Scientist: A tryptophan sits beside a phenylalanine in a helical stretch of our target, a bacterial DUF6922 domain-containing protein.

The target's sequence: MKSKIPENIAPCFWSYNIEDIDLKKDKEMVITRILNYGSPERIKWLYSVYAEDDVKDVVLNPGRGKWFKKVLNFWETMLKIEIPKSKKEKAIFRLDPF

The starting design, a 72-residue minibinder: VSEELFRRLNELVEEYAPGQKNYALFETVIYVVLHYMKKNGLSEDEAEEMVKDKLEKLVKRFEEADEEEEEQ

A model of the two together, with the target as the first chain:
């Protein structure tokens, strides 16, 4: 699915060429970035694009070194899921001040 | 969503948001629960109870995380 990324969302993808982001092909990356760098408005947009099951699936299989500790704990609580400790520890960004 | 519900949810977030470093995450609780309410047909009272439950759990988890870091 191709869709324009709103102006207030684009800052979450500072390391990407925004025109090359494909919301279907890059689903894992998009969800990960928004959940980690999101705001209430950005989260609202995310749920307008993806189903809750898609969001849960990404959080259950968190990318290595891609997550802030408190953010990952937050979404674990909000989504009523439990990430295995070994996966969670590998997913946490080591320089995370959270 | 009624204006009264939104006011009460914001009051809960301020009560449970321990300082500004967590405020954006705790404020996000409102929008996630309201999304869930709309999708699943929850009443406004059910949504308020869910926000309170989530905030209580998050405070405990963040306190536990902070204690673990202090032990290092």

Colleague: Nothing here is measured in a lab; structures are computed, and each effect is judged from a prediction of the interface. The starting design has no reliable placement on the target.

Scientist: The first trial is F26I, in the binder's second helix. I claim it binds about as well as the start. True or false?

Colleague: False; it is predicted to bind worse. A flat aromatic ring gives way to a smaller, branched side chain, but neither design docks convincingly, so contacts can't explain the drop.

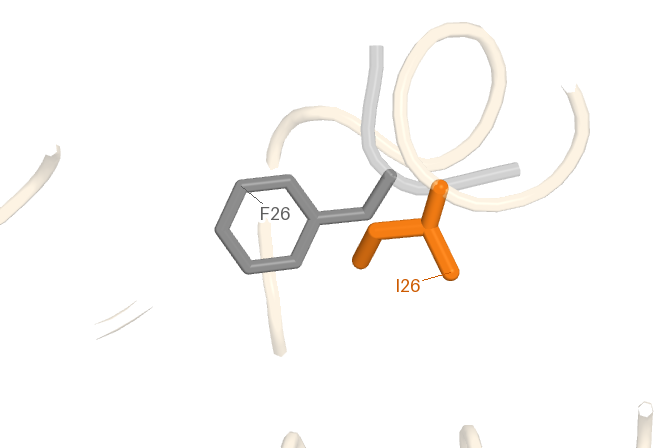
F26I, with the old side chain gray and the new one orange; target residues, blue in these close-ups, are too distant to appear here. These views use one predicted model apiece and draw its polar contacts as dashes; a bond that most other predictions lack is treated as absent in the text.

Scientist: Should I prioritize H35Y, further along that helix?

Colleague: No, predicted binding falls. Tyrosine offers a larger ring, but the binder still finds no definite place on the target.

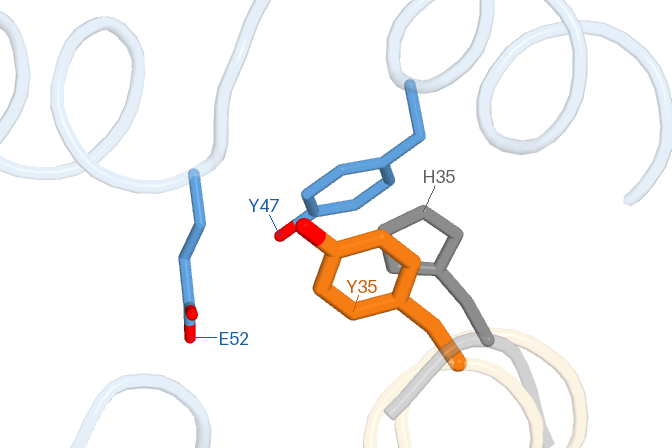
H35Y, with the target's Y47 and E52.

Scientist: How would the binder fare with V33H, also in the second helix?

Colleague: Likely worse than the start. A polar ring replacing a small hydrophobic group could disturb packing, though with no trustworthy complex that is a guess.

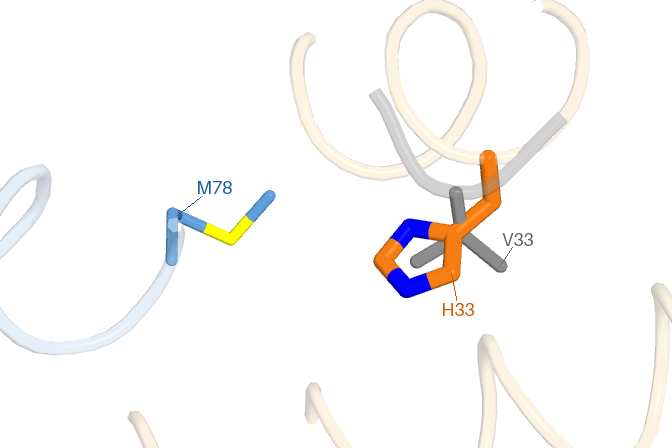
V33H, with the target's M78.

Scientist: Does Y31P/Y36R, replacing two tyrosines in that helix, gain or lose affinity?

Colleague: It gains a great deal of predicted affinity, and the binder now docks in a defined way. P31 rests against the target's P40, I43 and K44. R36 forms a salt bridge with the target's E52 and a hydrogen bond to the backbone of its M78. A compact proline may fit where tyrosine was too bulky, while arginine supplies a complementary charge, but their contributions can't be separated. Both are carried forward in the best design so far.

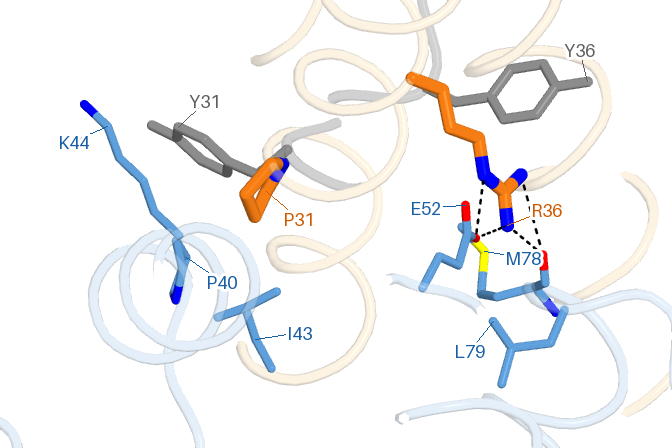
Y31P/Y36R, with the target's P40, I43, K44, E52, M78 and L79.

Scientist: Is binding diminished by R61Y/F62L, in the third helix?

Colleague: Yes, sharply in the prediction, and the docking becomes uncertain. R61 had a salt bridge with the target's E76 and hydrogen bonds to its T77 and N73 backbone, while F62 lay against its K70 and F74. Tyrosine lacks the charge and leucine the aromatic face; either loss could matter.

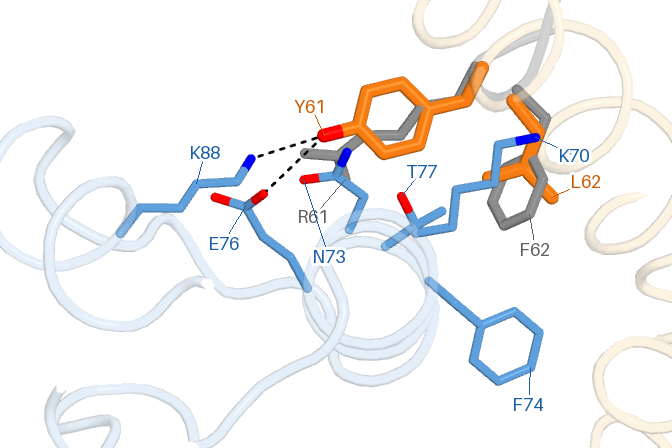
R61Y/F62L, with the target's K70, N73, F74, E76, T77 and K88.

Scientist: I claim L25R/R61K, spanning the second and third helices, matches the best design so far. True?

Colleague: False; it is predicted to bind far worse, with no settled placement. L25 touched the target's V71 and F74, a hydrophobic patch that probably accommodates a charge poorly. Lysine at 61 keeps the positive charge, making L25R the likelier suspect, though this pair alone can't establish that.

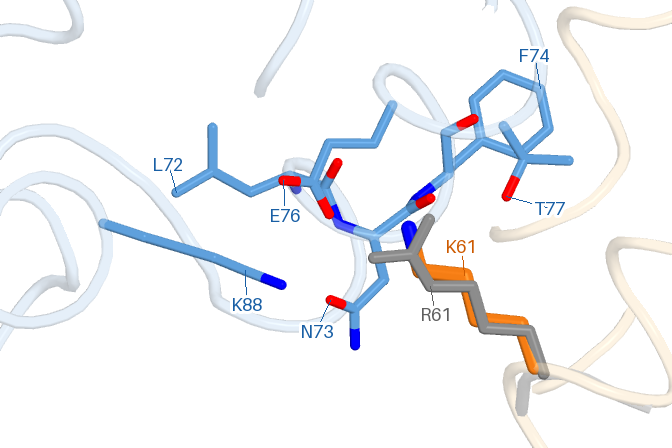
R61K in this variant, laid onto the earlier design's pose, with the target's N73, E76, T77 and K88.

Scientist: Should I prioritize R61K by itself?

Colleague: There's no particular reason to; predicted binding is about unchanged. Lysine loses arginine's hydrogen bonds but keeps the salt bridge with the target's E76 and still touches its N73. That points to L25R as the trouble in the previous trial. R61 stays.

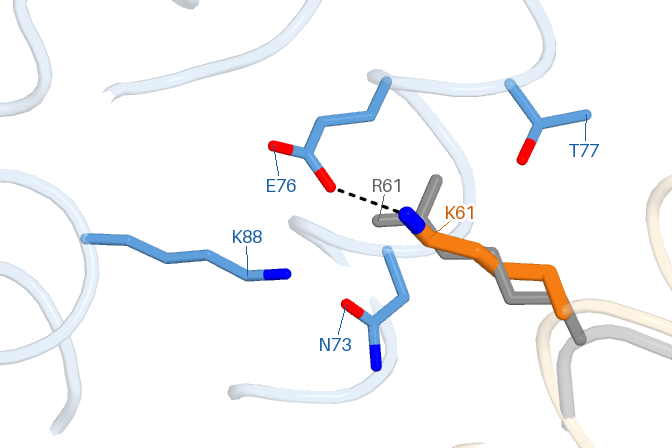
R61K, with the target's N73, E76, T77 and K88.

Scientist: How would F26I fare now that the binder is docked?

Colleague: Likely worse than the best design so far. Either side chain only grazes the target's F74. Nearby, the binder's T28 loses the target's S39 and gains F74, so the ring may help position the second helix, but the contacts don't clearly explain the loss.

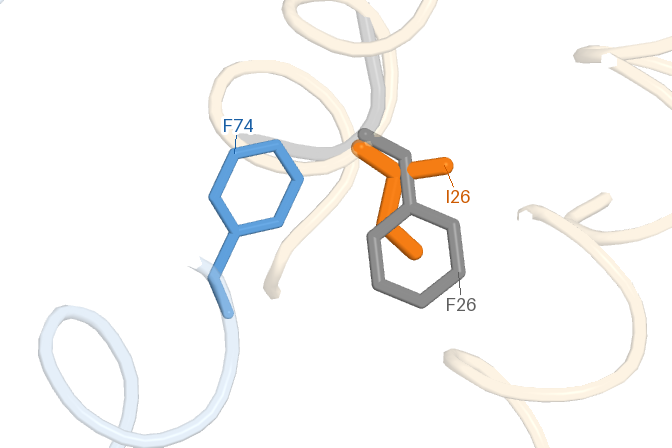
F26I, with the target's F74.

Scientist: Does L58R, in the third helix, gain or lose affinity?

Colleague: It loses heavily in the prediction, and no dependable complex remains. L58 sat against the target's F74 and T77. Arginine would probably bury a long, charged side chain where leucine's hydrophobic shape fits.

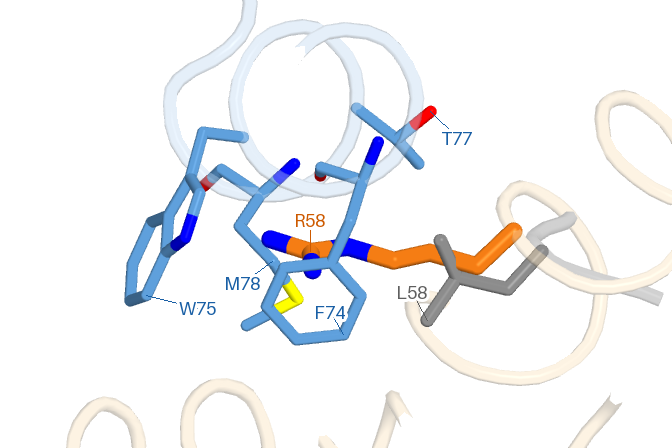
L58R, laid onto the earlier design's pose, with the target's F74, W75, T77 and M78.

Scientist: Is binding diminished by T28L/M50E/A65M, with one mutation in the second helix and two in the third?

Colleague: No, it is predicted to be enhanced. T28 touched the target's S39, P40 and I43; leucine keeps those and also reaches G38 and F74. A65 merely brushed the target's N73, whereas methionine lies along K69, K70 and N73. M50 had no lasting contact, and glutamate just reaches the target's K80. The binder's F62 loses touch with the target's F74, but broader nonpolar coverage plausibly outweighs that. No single mutation can take the credit, and all three are carried forward.

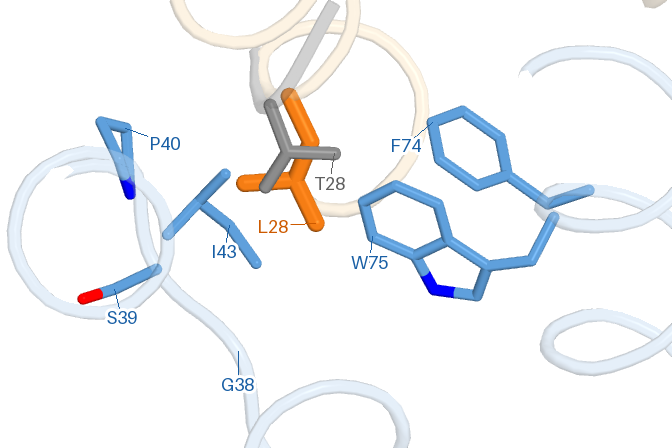
T28L, with the target's G38, S39, P40, I43, F74 and W75.

Scientist: I claim V32K/L58W, in the second and third helices, binds about as well as this new design. True?

Colleague: False; predicted binding is far worse, and the placement is no longer reliable. V32 nestled against the target's W75 and M78, an unfriendly setting for lysine's charge. Tryptophan at 58 is hydrophobic but may be too large for leucine's space by the target's F74 and T77. Either could be responsible.

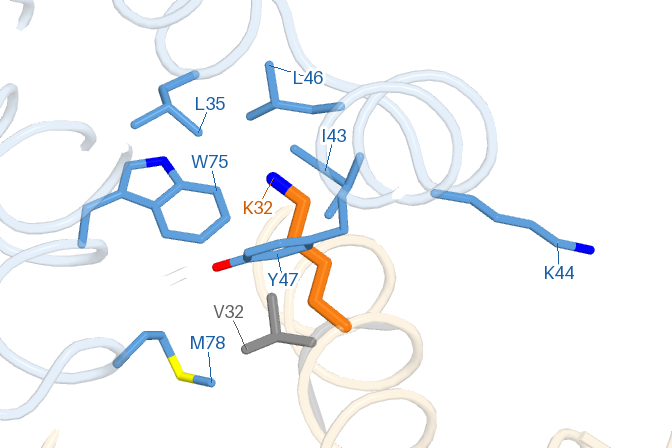
V32K, laid onto the earlier design's pose, with target residues including I43, Y47, W75 and M78.

Scientist: Should I prioritize E27M/V32M, both in the second helix?

Colleague: No, predicted binding falls steeply. M32 keeps the target's W75 and M78 and adds I43 and Y47, but the binder's L28 and P31 both lose I43. M27 also gives up the contact glutamate had with the target's P40. The longer side chain at 32 may push its neighbors away, though it isn't tested alone. A residue can touch more of the target while the whole interface suffers.

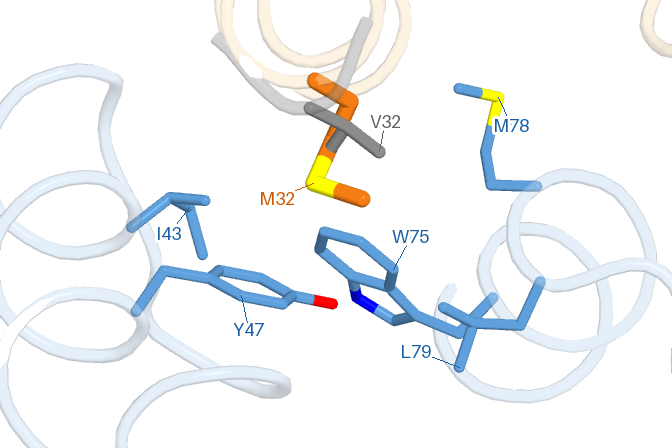
V32M, with the target's I43, Y47, W75, M78 and L79.

Scientist: How would the binder fare with K54I, in the third helix?

Colleague: Likely better than the best design so far. K54 touched the target's M78 and K80, putting two positive charges close together. Isoleucine keeps the M78 contact, presumably without the repulsion and with a better match to methionine. The binder's V32 also gains the target's Y47, and its F62 regains F74. I54 is carried forward.

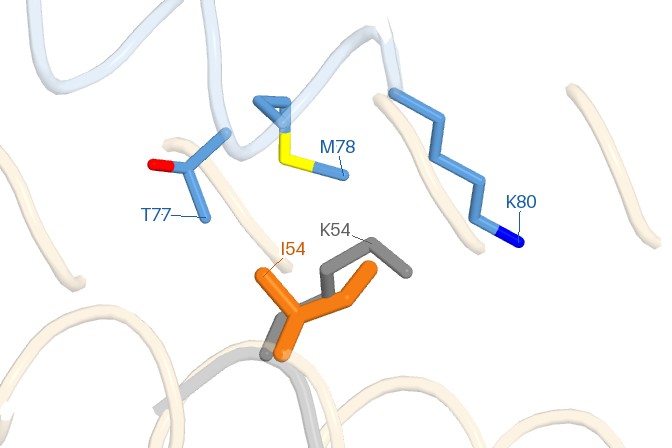
K54I, with the target's T77, M78 and K80.

Scientist: Does E69D, near the end of the third helix, gain or lose affinity?

Colleague: Neither, by the prediction. The binder's glutamate hardly reached the target's K69, and aspartate forms a salt bridge with it. Such a pair at the edge of an interface may add little, since water competes for both charges. E69 stays.

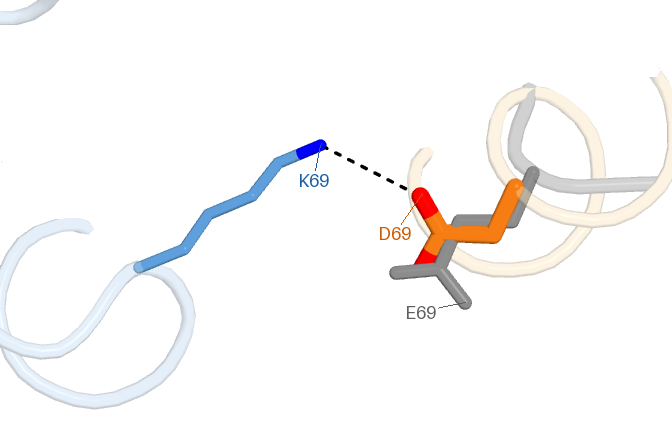
The binder's E69D, with the target's K69.

Scientist: Is binding diminished by L12A/L55A, in the first and third helices?

Colleague: Yes, it is predicted to be. Neither position holds a contact with the target, before or after. Yet the binder's L25 loses the target's V71, and its E27 loses P40. Trimming the leucines may loosen the binder's own core and shift the helix that faces the target.

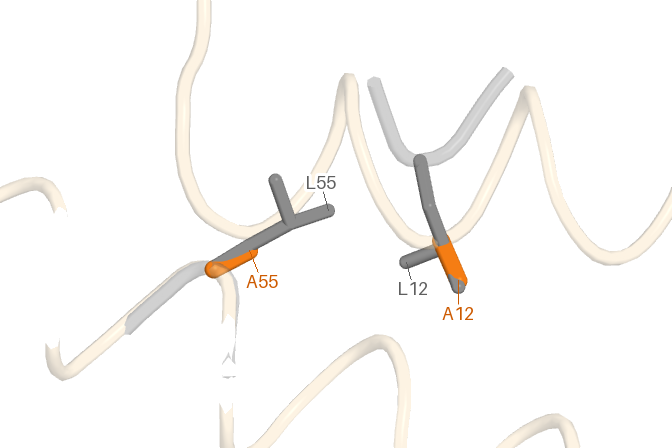
L12A/L55A, with no target residue near enough to be drawn.

Scientist: I claim R36K/E50V/R61Q, across the second and third helices, is on a par with the best design so far. True?

Colleague: False; it is predicted to bind worse. K36 still touches the target's E52, but without the salt bridge or the hydrogen bond to the M78 backbone. E50 has by now formed a salt bridge with the target's K80, which valine can't. Q61 hydrogen-bonds to the target's T77 and N73 backbone but loses the salt bridge with E76. Lost charge pairing is a plausible cause, though I can't say which loss matters most.

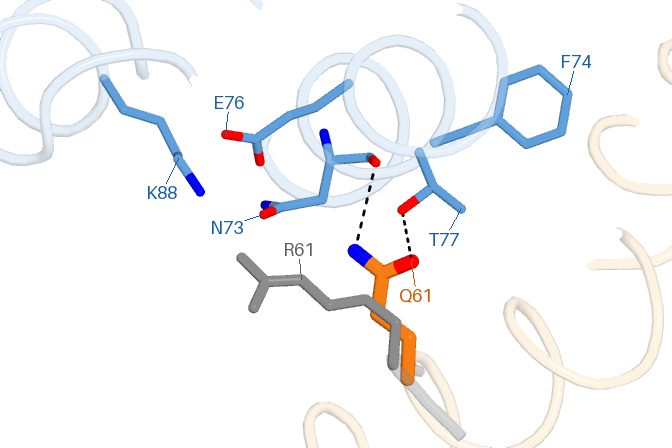
R61Q, with the target's N73, F74, E76, T77 and K88.

Scientist: Should I prioritize P18G/F26I, which also alters the loop before the second helix?

Colleague: No, predicted binding falls. Position 18 stays clear of the target, and 26 only skims its F74. The binder's N22 trades a hydrogen bond with the target's K70 for simple contact, and its K21 comes near that like charge. Glycine may loosen the loop, but F26I already hurt by itself, so P18G needn't be to blame.

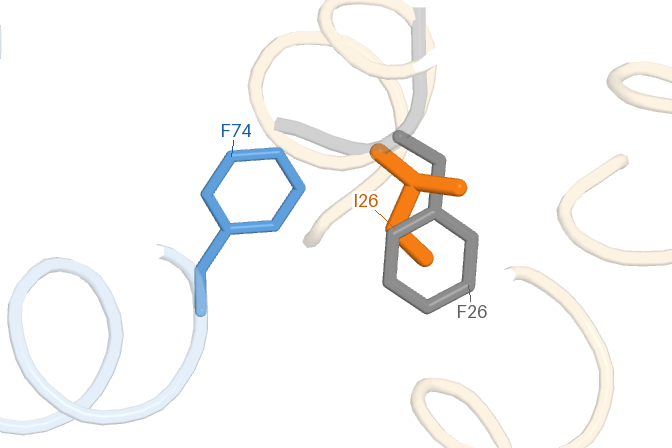
F26I, with the target's F74.

Scientist: How would L55A fare alone?

Colleague: Likely worse than the best design so far. Position 55 again has no steady partner on the target, and again the binder's E27 loses the target's P40. So this mutation hurts without L12A, perhaps because leucine supports the binder's fold.

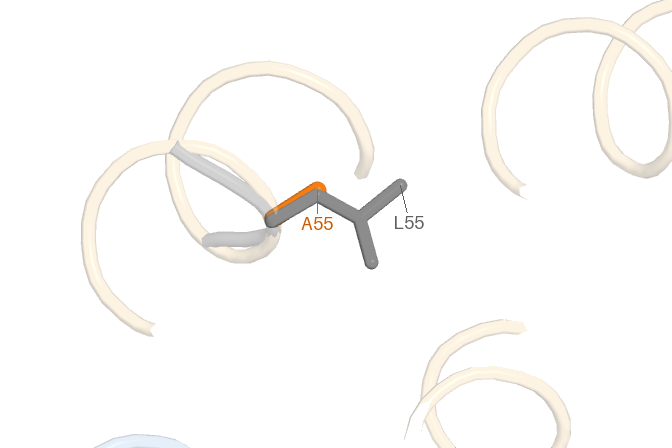
L55A, with no target residue near enough to be drawn.

Scientist: Does R61K gain or lose affinity in the current design?

Colleague: Neither, as predicted. Lysine keeps the salt bridge with the target's E76 and hydrogen-bonds to T77 instead of N73. Both side chains sit near the target's positive K88. Either basic residue seems to serve, and R61 stays.

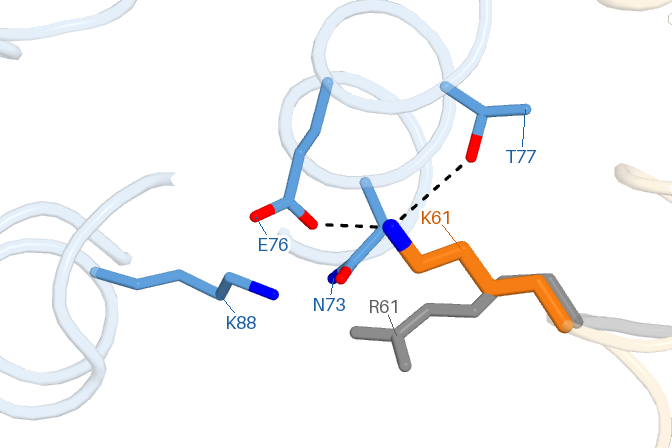
R61K, with the target's N73, E76, T77 and K88.

Scientist: Which design comes out best overall?

Colleague: The one carrying T28L/Y31P/Y36R/M50E/K54I/A65M. It is predicted to bind far better than the start, with a confidently modelled interface.

Its sequence: VSEELFRRLNELVEEYAPGQKNYALFELVIPVVLHRMKKNGLSEDEAEEEVKDILEKLVKRFEEMDEEEEEQ

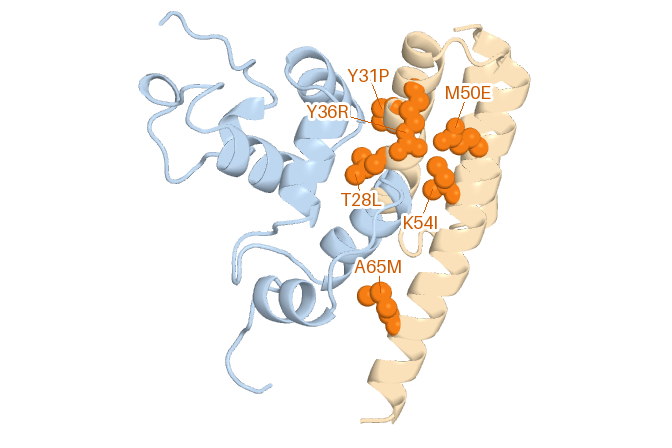
The final complex, with the target pale blue, the binder pale orange and the side chains that differ from the start as orange spheres.

Scientist: So what does this target want from a binder?

Colleague: The predictions favor nonpolar side chains of the right size over the target's F74, W75 and M78, supplied by the binder's L25, V29, V32, I54, L58 and F62. The binder's L28 and compact P31 cover the target's P40 and I43, and its M65 lies along the target's K69, K70 and N73.

Around that center they favor complementary charges: arginine at binder position 36 for the target's E52, glutamate at 50 for its K80, and arginine or lysine at 61 for its E76. Several of these preferences rest on mutations made together, so they are less certain individually.

They disfavor positive charge at binder positions 25 and 58, and lysine at 54, beside the target's K80. Larger side chains at 32 and 58 also look risky, though those appear only in combinations. And they favor keeping the binder's F26 and L55, which have little or no contact with the target but may hold the binding helices in place.